# Substitutions in an antibody Fv against a HicA family toxin

The target is the toxin component of a bacterial toxin-antitoxin system, from the HicA family.

Target sequence: MAQIDKLIRKAIENPKNVRFSELCKLCEYSGMVLRQGDGSHKVYTRKEPPAFSLSLQEKDGMAKAYQVRQLINKLIELELIR

Starting Fv, numbered sequentially along each chain: VH: QVQLQESGPGLVKPSETLSLTCTVSGGSVDSDWVNWGWIRQPPGKGLEWIGSIDVDRITKYNPSLKSRVTISVDTSKNQFSLKMNSMTAADTAVYYCARQKTIIKDGGPILRLDYFDYWGQGTLVTVSS VL: QSALTQPPSVSGAPGQRVAISCTGSSANINPRNNVHWYQQLPRTAPKLLIYGSSYRASGVPDRFSGSQSGTSASLVITGLQPEDEADYFCQSYDSSLKADVFGTGTKVTVL

Predicted structure:
Amino acid sequence: MAQIDKLIRKAIENPKNVRFSELCKLCEYSGMVLRQGDGSHKVYTRKEPPAFSLSLQEKDGMAKAYQVRQLINKLIELELIR
Amino acid sequence: QVQLQESGPGLVKPSETLSLTCTVSGGSVDSDWVNWGWIRQPPGKGLEWIGSIDVDRITKYNPSLKSRVTISVDTSKNQFSLKMNSMTAADTAVYYCARQKTIIKDGGPILRLDYFDYWGQGTLVTVSS
Amino acid sequence: QSALTQPPSVSGAPGQRVAISCTGSSANINPRNNVHWYQQLPRTAPKLLIYGSSYRASGVPDRFSGSQSGTSASLVITGLQPEDEADYFCQSYDSSLKADVFGTGTKVTVL
């Protein structure tokens, strides 16, 4: 729990400095499951309402900043972080 | 400290397209958790939000204007711009660019507040034949 | 029909208290959609005064305060000063319109 809270704060403070594995963890925290993809491209899906999917792409071990922002915005919208 | 400055023509003919540019200094147009917005004020009247654009180039527009508004960013010049087509006399106004903060995490809870914290000085645009 | 309604004007003598209401709806004033306030001095750009319904922006004197209750918000100026003569606007996000909306504006006159 302390580690995941640090990841959320890191993602908000500097979306450009989030590792791809860290973004995947945040998706799992939000109740999403991996539906398809390998290595550098993964699709996470939340089936519980409200349902949504995120397509994630790795670059050199890092997450793409806009995908980090998409997840954070969704978590705030769903009131899953405060 | 972030500063914003509008530039563009002060006079536009009816039916023509308005093109305004906002130059950002003391910060980046690619900053996280901000929107770059345009707001206008007809002489002697209130403020009307026109639209905004974020770091991911996602735009939002006032529904009453969206059919004729385009907002864009030029990262190389650290600028964002407004184009509004089909101008009429009703569009005569002072046009402001402004920065909108979206998330506050001031050591406390994470809050989404969406307020305009820095404004340009405004530029009068008159639509006249 | 404006989404956020303010009285057109209020007035007070120096040192007095004035209050400006901002009346909205559940679509634009609620626990998720807070109200922000701007001061516009004559012939100048608007300036952020209050954000998040009650937080003062940097450099704003303590005599300005804000609050939100139900579908309404209020800006209060105590100890009214001649330099407070300006137009004041509220602003929030309207979830139904999916747009930022400004209030109709209030002119404060110092007598």

All structures and outcomes here are computed predictions, untested by experiment.

## Step 1: VH V55I and VH P109R

The V55I/P109R variant is predicted to bind more strongly than the starting design and becomes the reference. In CDR-H2, VH I55 rests against target R69 as valine does, with a little more nonpolar surface. In CDR-H3, VH 109 only grazes target R82, before and after.

Nearby, VH K105 trades its contact with target I12 for a salt bridge to E13, VH R112 gains target I76, and VH I110 leaves target R82. These shifts may contribute, but neither substitution can be credited alone.

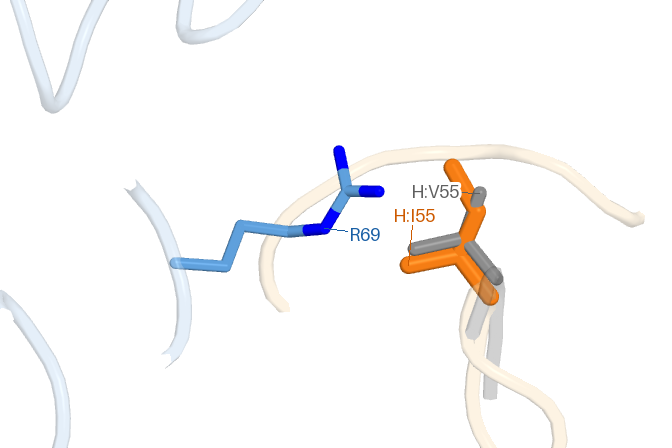
VH V55I beside target R69, with the old side chain gray, the new one orange and the target blue. In every panel, a dashed line is a polar contact in that particular model; the text goes by what most predictions agree on, which may be fewer bonds.

## Step 2: VL P31A

The model suggests that P31A leaves affinity where it was, so the reference stands. Neither proline nor alanine at this CDR-L1 position makes lasting contact with the target, and the ring appears dispensable.

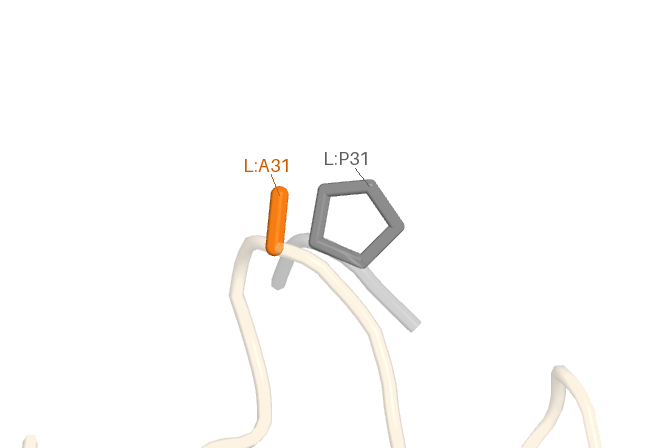
VL P31A, with no target residue close enough to draw.

## Step 3: VH W33L and VH I110R

For the W33L/I110R variant, predicted binding strength shrinks sharply, and the pair is dropped. In the reference, VH W33 of CDR-H1 hydrogen-bonds to the backbone of target I12 and lies against I12, P15, R69 and I72. VH I110 of CDR-H3 also touches target I12.

The variant cannot be placed reliably. Plausibly, leucine forfeits tryptophan's broad ring and hydrogen bond, while arginine brings charge to a nonpolar patch.

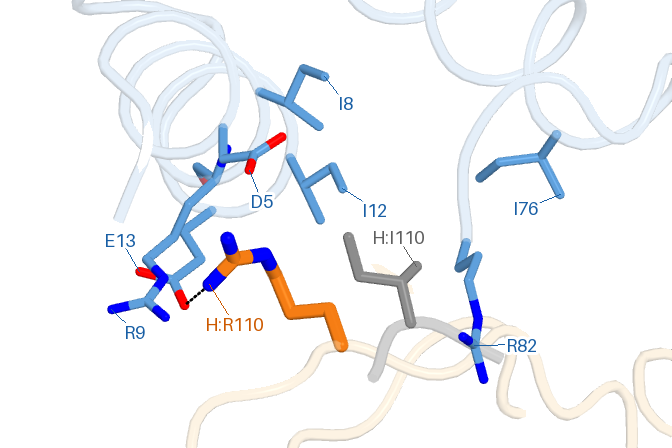
VH I110R among target residues including R9, I12, I76 and R82.

## Step 4: VL N30G and VL Y93R

If N30G and Y93R were made, binding would probably be improved, according to the model, and both join the reference. VL 30 in CDR-L1 and VL 93 in CDR-L3 have no persistent target contact in either form, so contacts do not explain the gain.

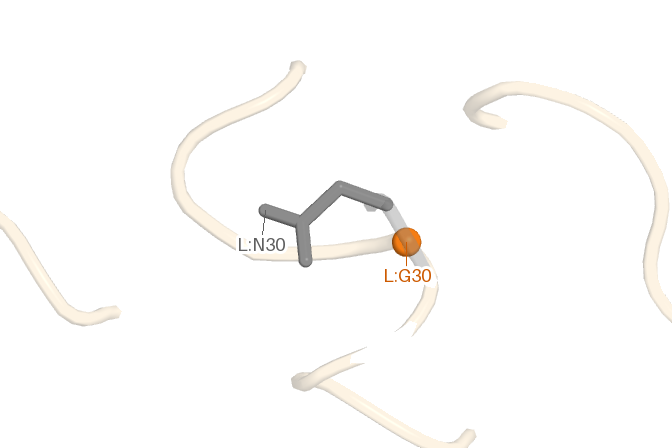
VL N30G, with no target residue within drawing range.

## Step 5: VH I103F and VH R109K

Introducing I103F and R109K leaves predicted affinity essentially unchanged, and neither is kept. In CDR-H3, the larger VH F103 retains target I76 and reaches I12, while VH K109 skims target R82 as arginine does.

VH W33 gains target N73, and VH I110 gains target I76 and I81. However, the salt bridge from VH K105 to target E13 and the hydrogen bond from VH R112 to target N73 disappear. Added packing may simply offset lost polar bonds.

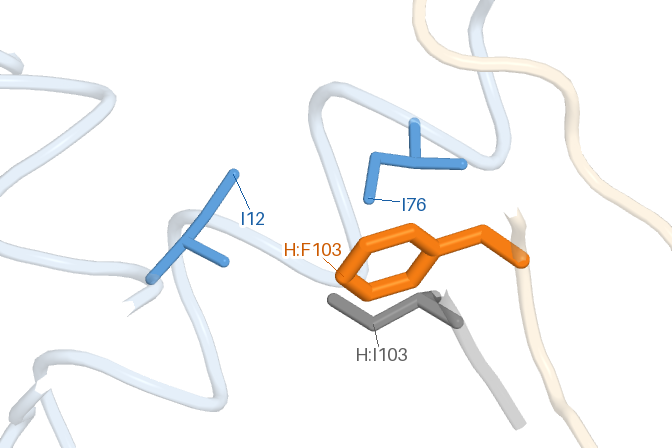
VH I103F beside target I12 and I76.

## Step 6: VH D32W and VH I110A

D32W/I110A versus the reference: far weaker in the prediction, and discarded. VH D32 of CDR-H1 normally touches target P15 and forms a salt bridge with R69, while VH I110 meets target I12 and R82. No dependable binding mode emerges for the variant. Losing the carboxylate, shortening the hydrophobic side chain, or both could be responsible.

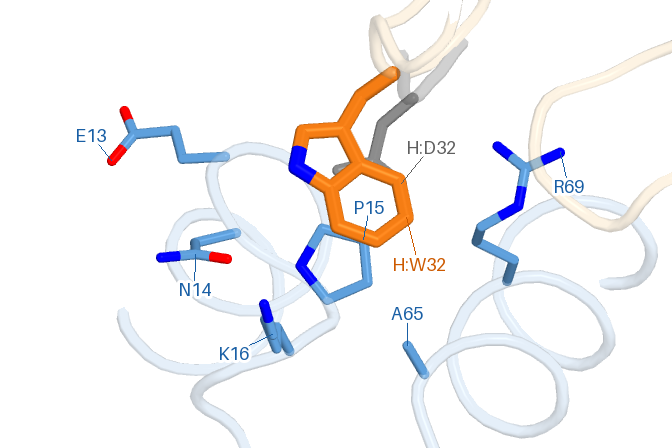
VH D32W among target residues including P15, K16 and R69.

## Step 7: VH D114Y

The D114Y variant is a stronger predicted binder than the reference and replaces it. Neither residue at this CDR-H3 position holds a target contact, and VH I103 even loses its contact with target I76. The benefit belongs to this substitution alone, yet the contacts leave it unexplained.

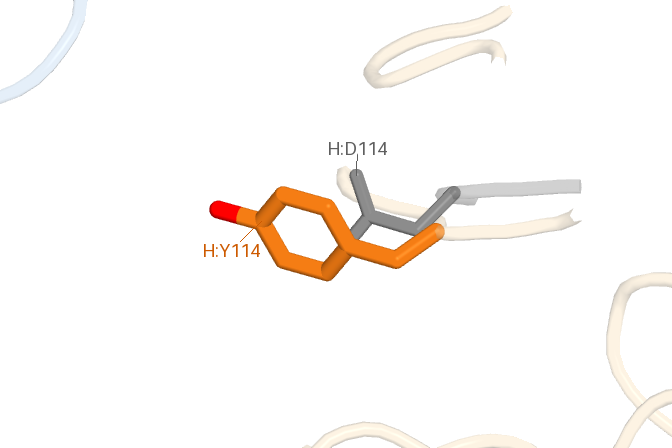
VH D114Y, with no target residue near enough to show.

## Step 8: VH R112D and VL R32Y

The model suggests that R112D with R32Y leaves affinity much lower than before, so both arginines stay. In CDR-H3, VH D112 keeps target I76 but exchanges the hydrogen bond to N73 for a salt bridge with R82. In CDR-L1, VL Y32 lies against target E79 and R82, but offers E79 a hydrogen bond in place of a salt bridge.

The new contacts apparently fail to repay the old ones, though the loss cannot be divided between the substitutions.

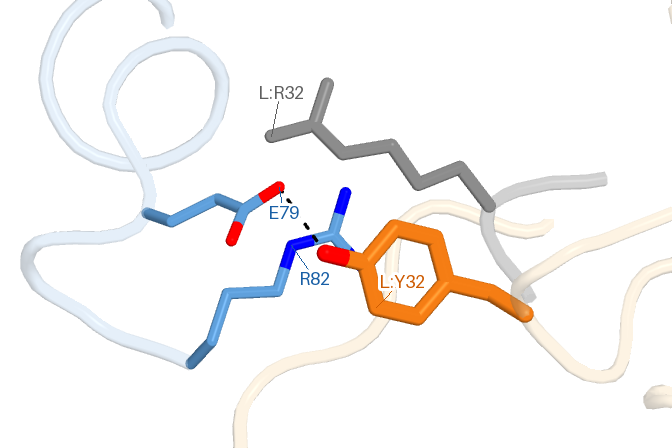
VL R32Y beside target E79 and R82, with the old binder laid onto the new pose.

## Step 9: VH D30L and VH K105I

For the D30L/K105I variant, computed binding strength persists, and the reference is unchanged. VH 30 in CDR-H1 has no stable target contact either way. VH I105 gives up the salt bridge to target E13 and instead packs against R9, I12 and E13, while VH I103 regains target I76. Packing seems able to stand in for this charge pair.

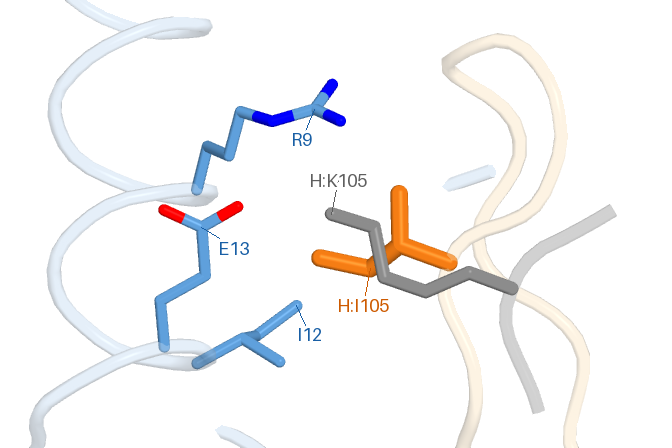
VH K105I beside target R9, I12 and E13.

## Step 10: VH W33Y and VH D56Y

If W33Y and D56Y were made, binding would be expected to suffer badly, so neither is adopted. The variant has no trustworthy modelled position. Tyrosine at VH 33 probably cannot reproduce tryptophan's fit and its bond to the target I12 backbone. In CDR-H2, VH D56 normally leans on target Y66 and forms a salt bridge with R69, which a neutral tyrosine cannot do.

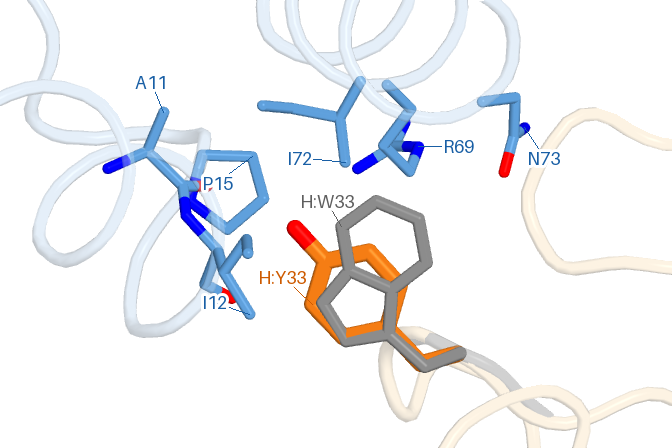
VH W33Y laid onto the earlier design's pose, near target I12, P15, R69 and I72.

## Step 11: VH R109W

Introducing R109W decreases predicted affinity, and arginine is retained. Tryptophan packs against target R82, which arginine only brushes. That added contact does not explain the decline, and it shows that fuller contact need not mean a better design.

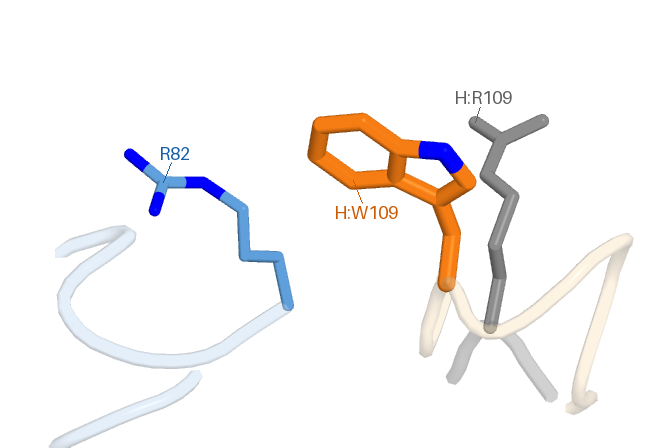
VH R109W beside target R82.

## Step 12: VH I55F and VH R109Q

I55F/R109Q versus the reference: much weaker as modelled, and set aside. The variant finds no convincing placement. VH I55 sits against target R69, where a bulky ring might disturb the salt bridges from VH D32 and D56. VH R109 hardly contacts the target, but step 11 shows that its replacement can also matter.

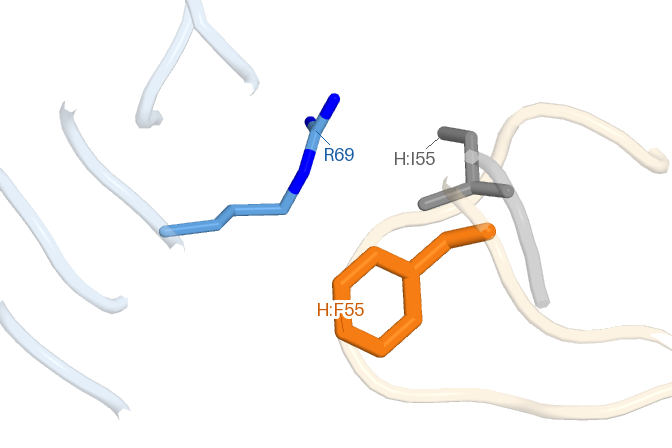
VH I55F beside target R69.

## Step 13: VH K105R and VH I110A

The K105R/I110A variant is a weaker predicted binder than the reference and is not kept. VH R105 loses the bridge to target E13 and lies against target R9, bringing like charges together. VH A110 only skims target I12, I76 and R82, whereas isoleucine packs against I12 and I76. Repulsion and lost packing may both count, even though VH I103 recovers target I76.

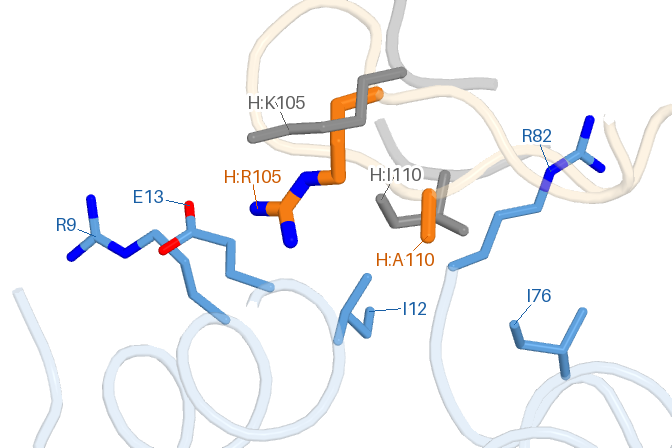
VH I110A and K105R with target R9, I12, E13, I76 and R82.

## Step 14: VH W33F

The model suggests that W33F leaves affinity far lower than before, so tryptophan remains. This step isolates VH 33, and even an aromatic replacement yields no reliable complex. Phenylalanine is smaller and lacks the ring NH that can bond to the target I12 backbone, so size, hydrogen bonding or both probably matter.

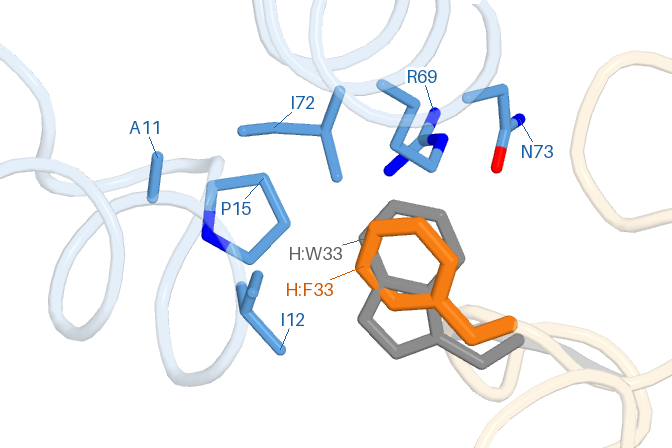
VH W33F among target A11, I12, P15, R69, I72 and N73.

## Step 15: VH W33Y and VH R112D

For the W33Y/R112D variant, predicted binding strength falls steeply, and the reference holds. Its placement is too uncertain to read contacts from. The pair removes both the tryptophan beside target I12 and the arginine bonded to target N73. Each substitution has appeared in another large predicted loss, but neither is tested alone.

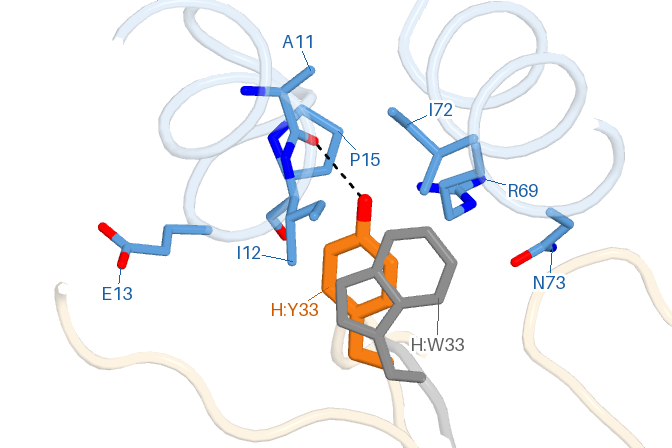
VH W33Y among target residues including I12, P15, R69 and I72.

## Step 16: VH K105E and VH D106R

If K105E and D106R were made, modelled binding would probably be untouched, and they are not carried forward. With its charge reversed, VH 105 switches its salt bridge from target E13 to target R9. Having both charges nearby may explain this tolerance. Its CDR-H3 neighbour VH 106 makes no lasting target contact in either form. Elsewhere, VH I103 gains target I76, VH I110 gains target I81, and VH D56 loses target Y66.

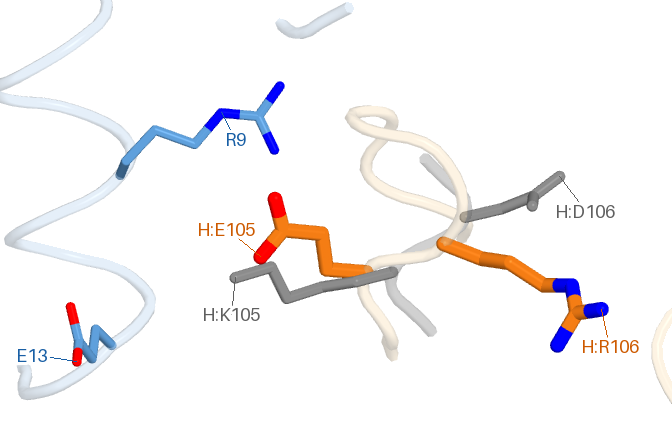
VH K105E and D106R with target R9 and E13.

## Step 17: VH L111G

Introducing L111G lowers predicted affinity, so leucine stays. VH L111 has no sustained target contact and glycine merely brushes target I76, while VH I103 regains that same residue. These contacts do not account for the loss. Glycine may loosen CDR-H3 between the contacting residues VH I110 and R112.

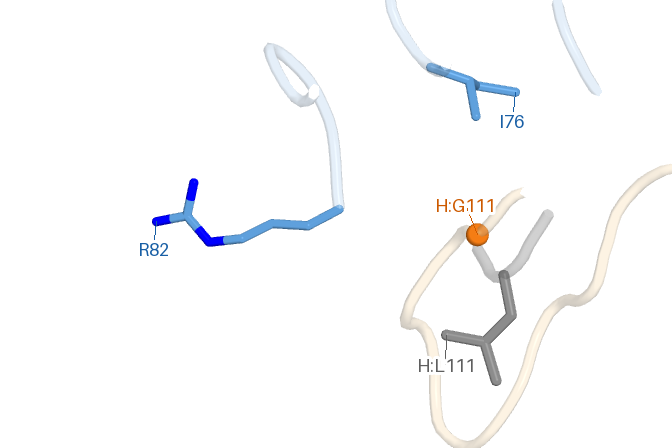
VH L111G near target I76 and R82.

## Step 18: VH I55P

I55P versus the reference: far weaker by prediction, and rejected. Proline still rests against target R69, so the contact itself offers no explanation. Its constrained backbone and missing amide hydrogen may distort CDR-H2 next to VH D56.

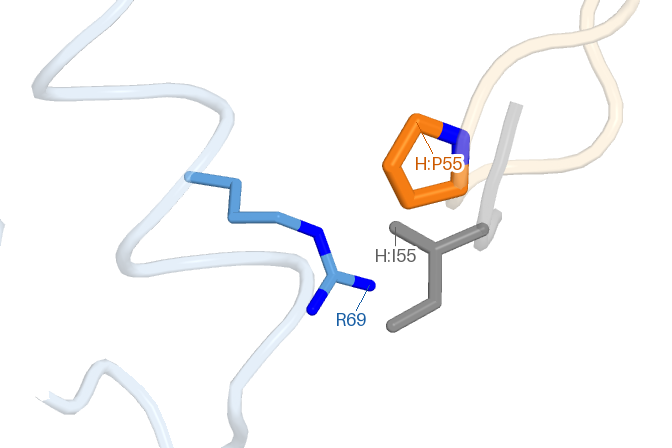
VH I55P beside target R69.

## The resulting design

The best design is the reference from step 7, carrying VH V55I, P109R and D114Y with VL N30G and Y93R. It is predicted to bind far better than the start, with moderate confidence in the modelled interface.

Final sequence: VH: QVQLQESGPGLVKPSETLSLTCTVSGGSVDSDWVNWGWIRQPPGKGLEWIGSIDIDRITKYNPSLKSRVTISVDTSKNQFSLKMNSMTAADTAVYYCARQKTIIKDGGRILRLYYFDYWGQGTLVTVSS VL: QSALTQPPSVSGAPGQRVAISCTGSSANIGPRNNVHWYQQLPRTAPKLLIYGSSYRASGVPDRFSGSQSGTSASLVITGLQPEDEADYFCQSRDSSLKADVFGTGTKVTVL

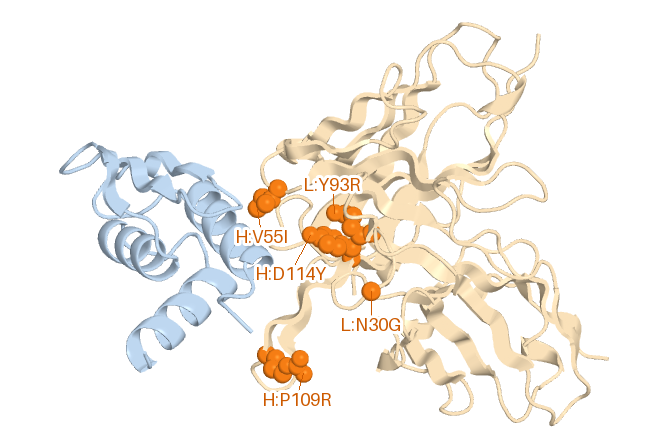
The final complex, with the target pale blue, the binder pale orange and side chains that differ from the start as orange spheres.

## What this target wants from a binder

The predictions favor tryptophan at VH 33, bonded to the target I12 backbone and packed among I12, P15, R69 and I72. Around target R69, they favor aspartates at VH 32 and 56 and a branched aliphatic residue at VH 55. They also favor isoleucine at VH 110 against target I12 and I76, arginine at VH 112 for target N73 and I76, and arginine at VL 32 for target E79. Apart from VH 33 and 55, these preferences rest on paired substitutions.

VH 105 is more permissive, accepting lysine, isoleucine or glutamate in the combinations tried. Positions with little direct contact matter too: the predictions favor VH R109, L111 and Y114, and VL G30 together with R93.

They disfavor replacing VH W33, even with another aromatic residue, as well as proline at VH 55, tryptophan at VH 109 and glycine at VH 111. Less certainly, they argue against a bulky ring at VH 55, a small or charged residue at VH 110, arginine at VH 105 beside target R9, and giving up the polar bonds to target R69, N73 and E79.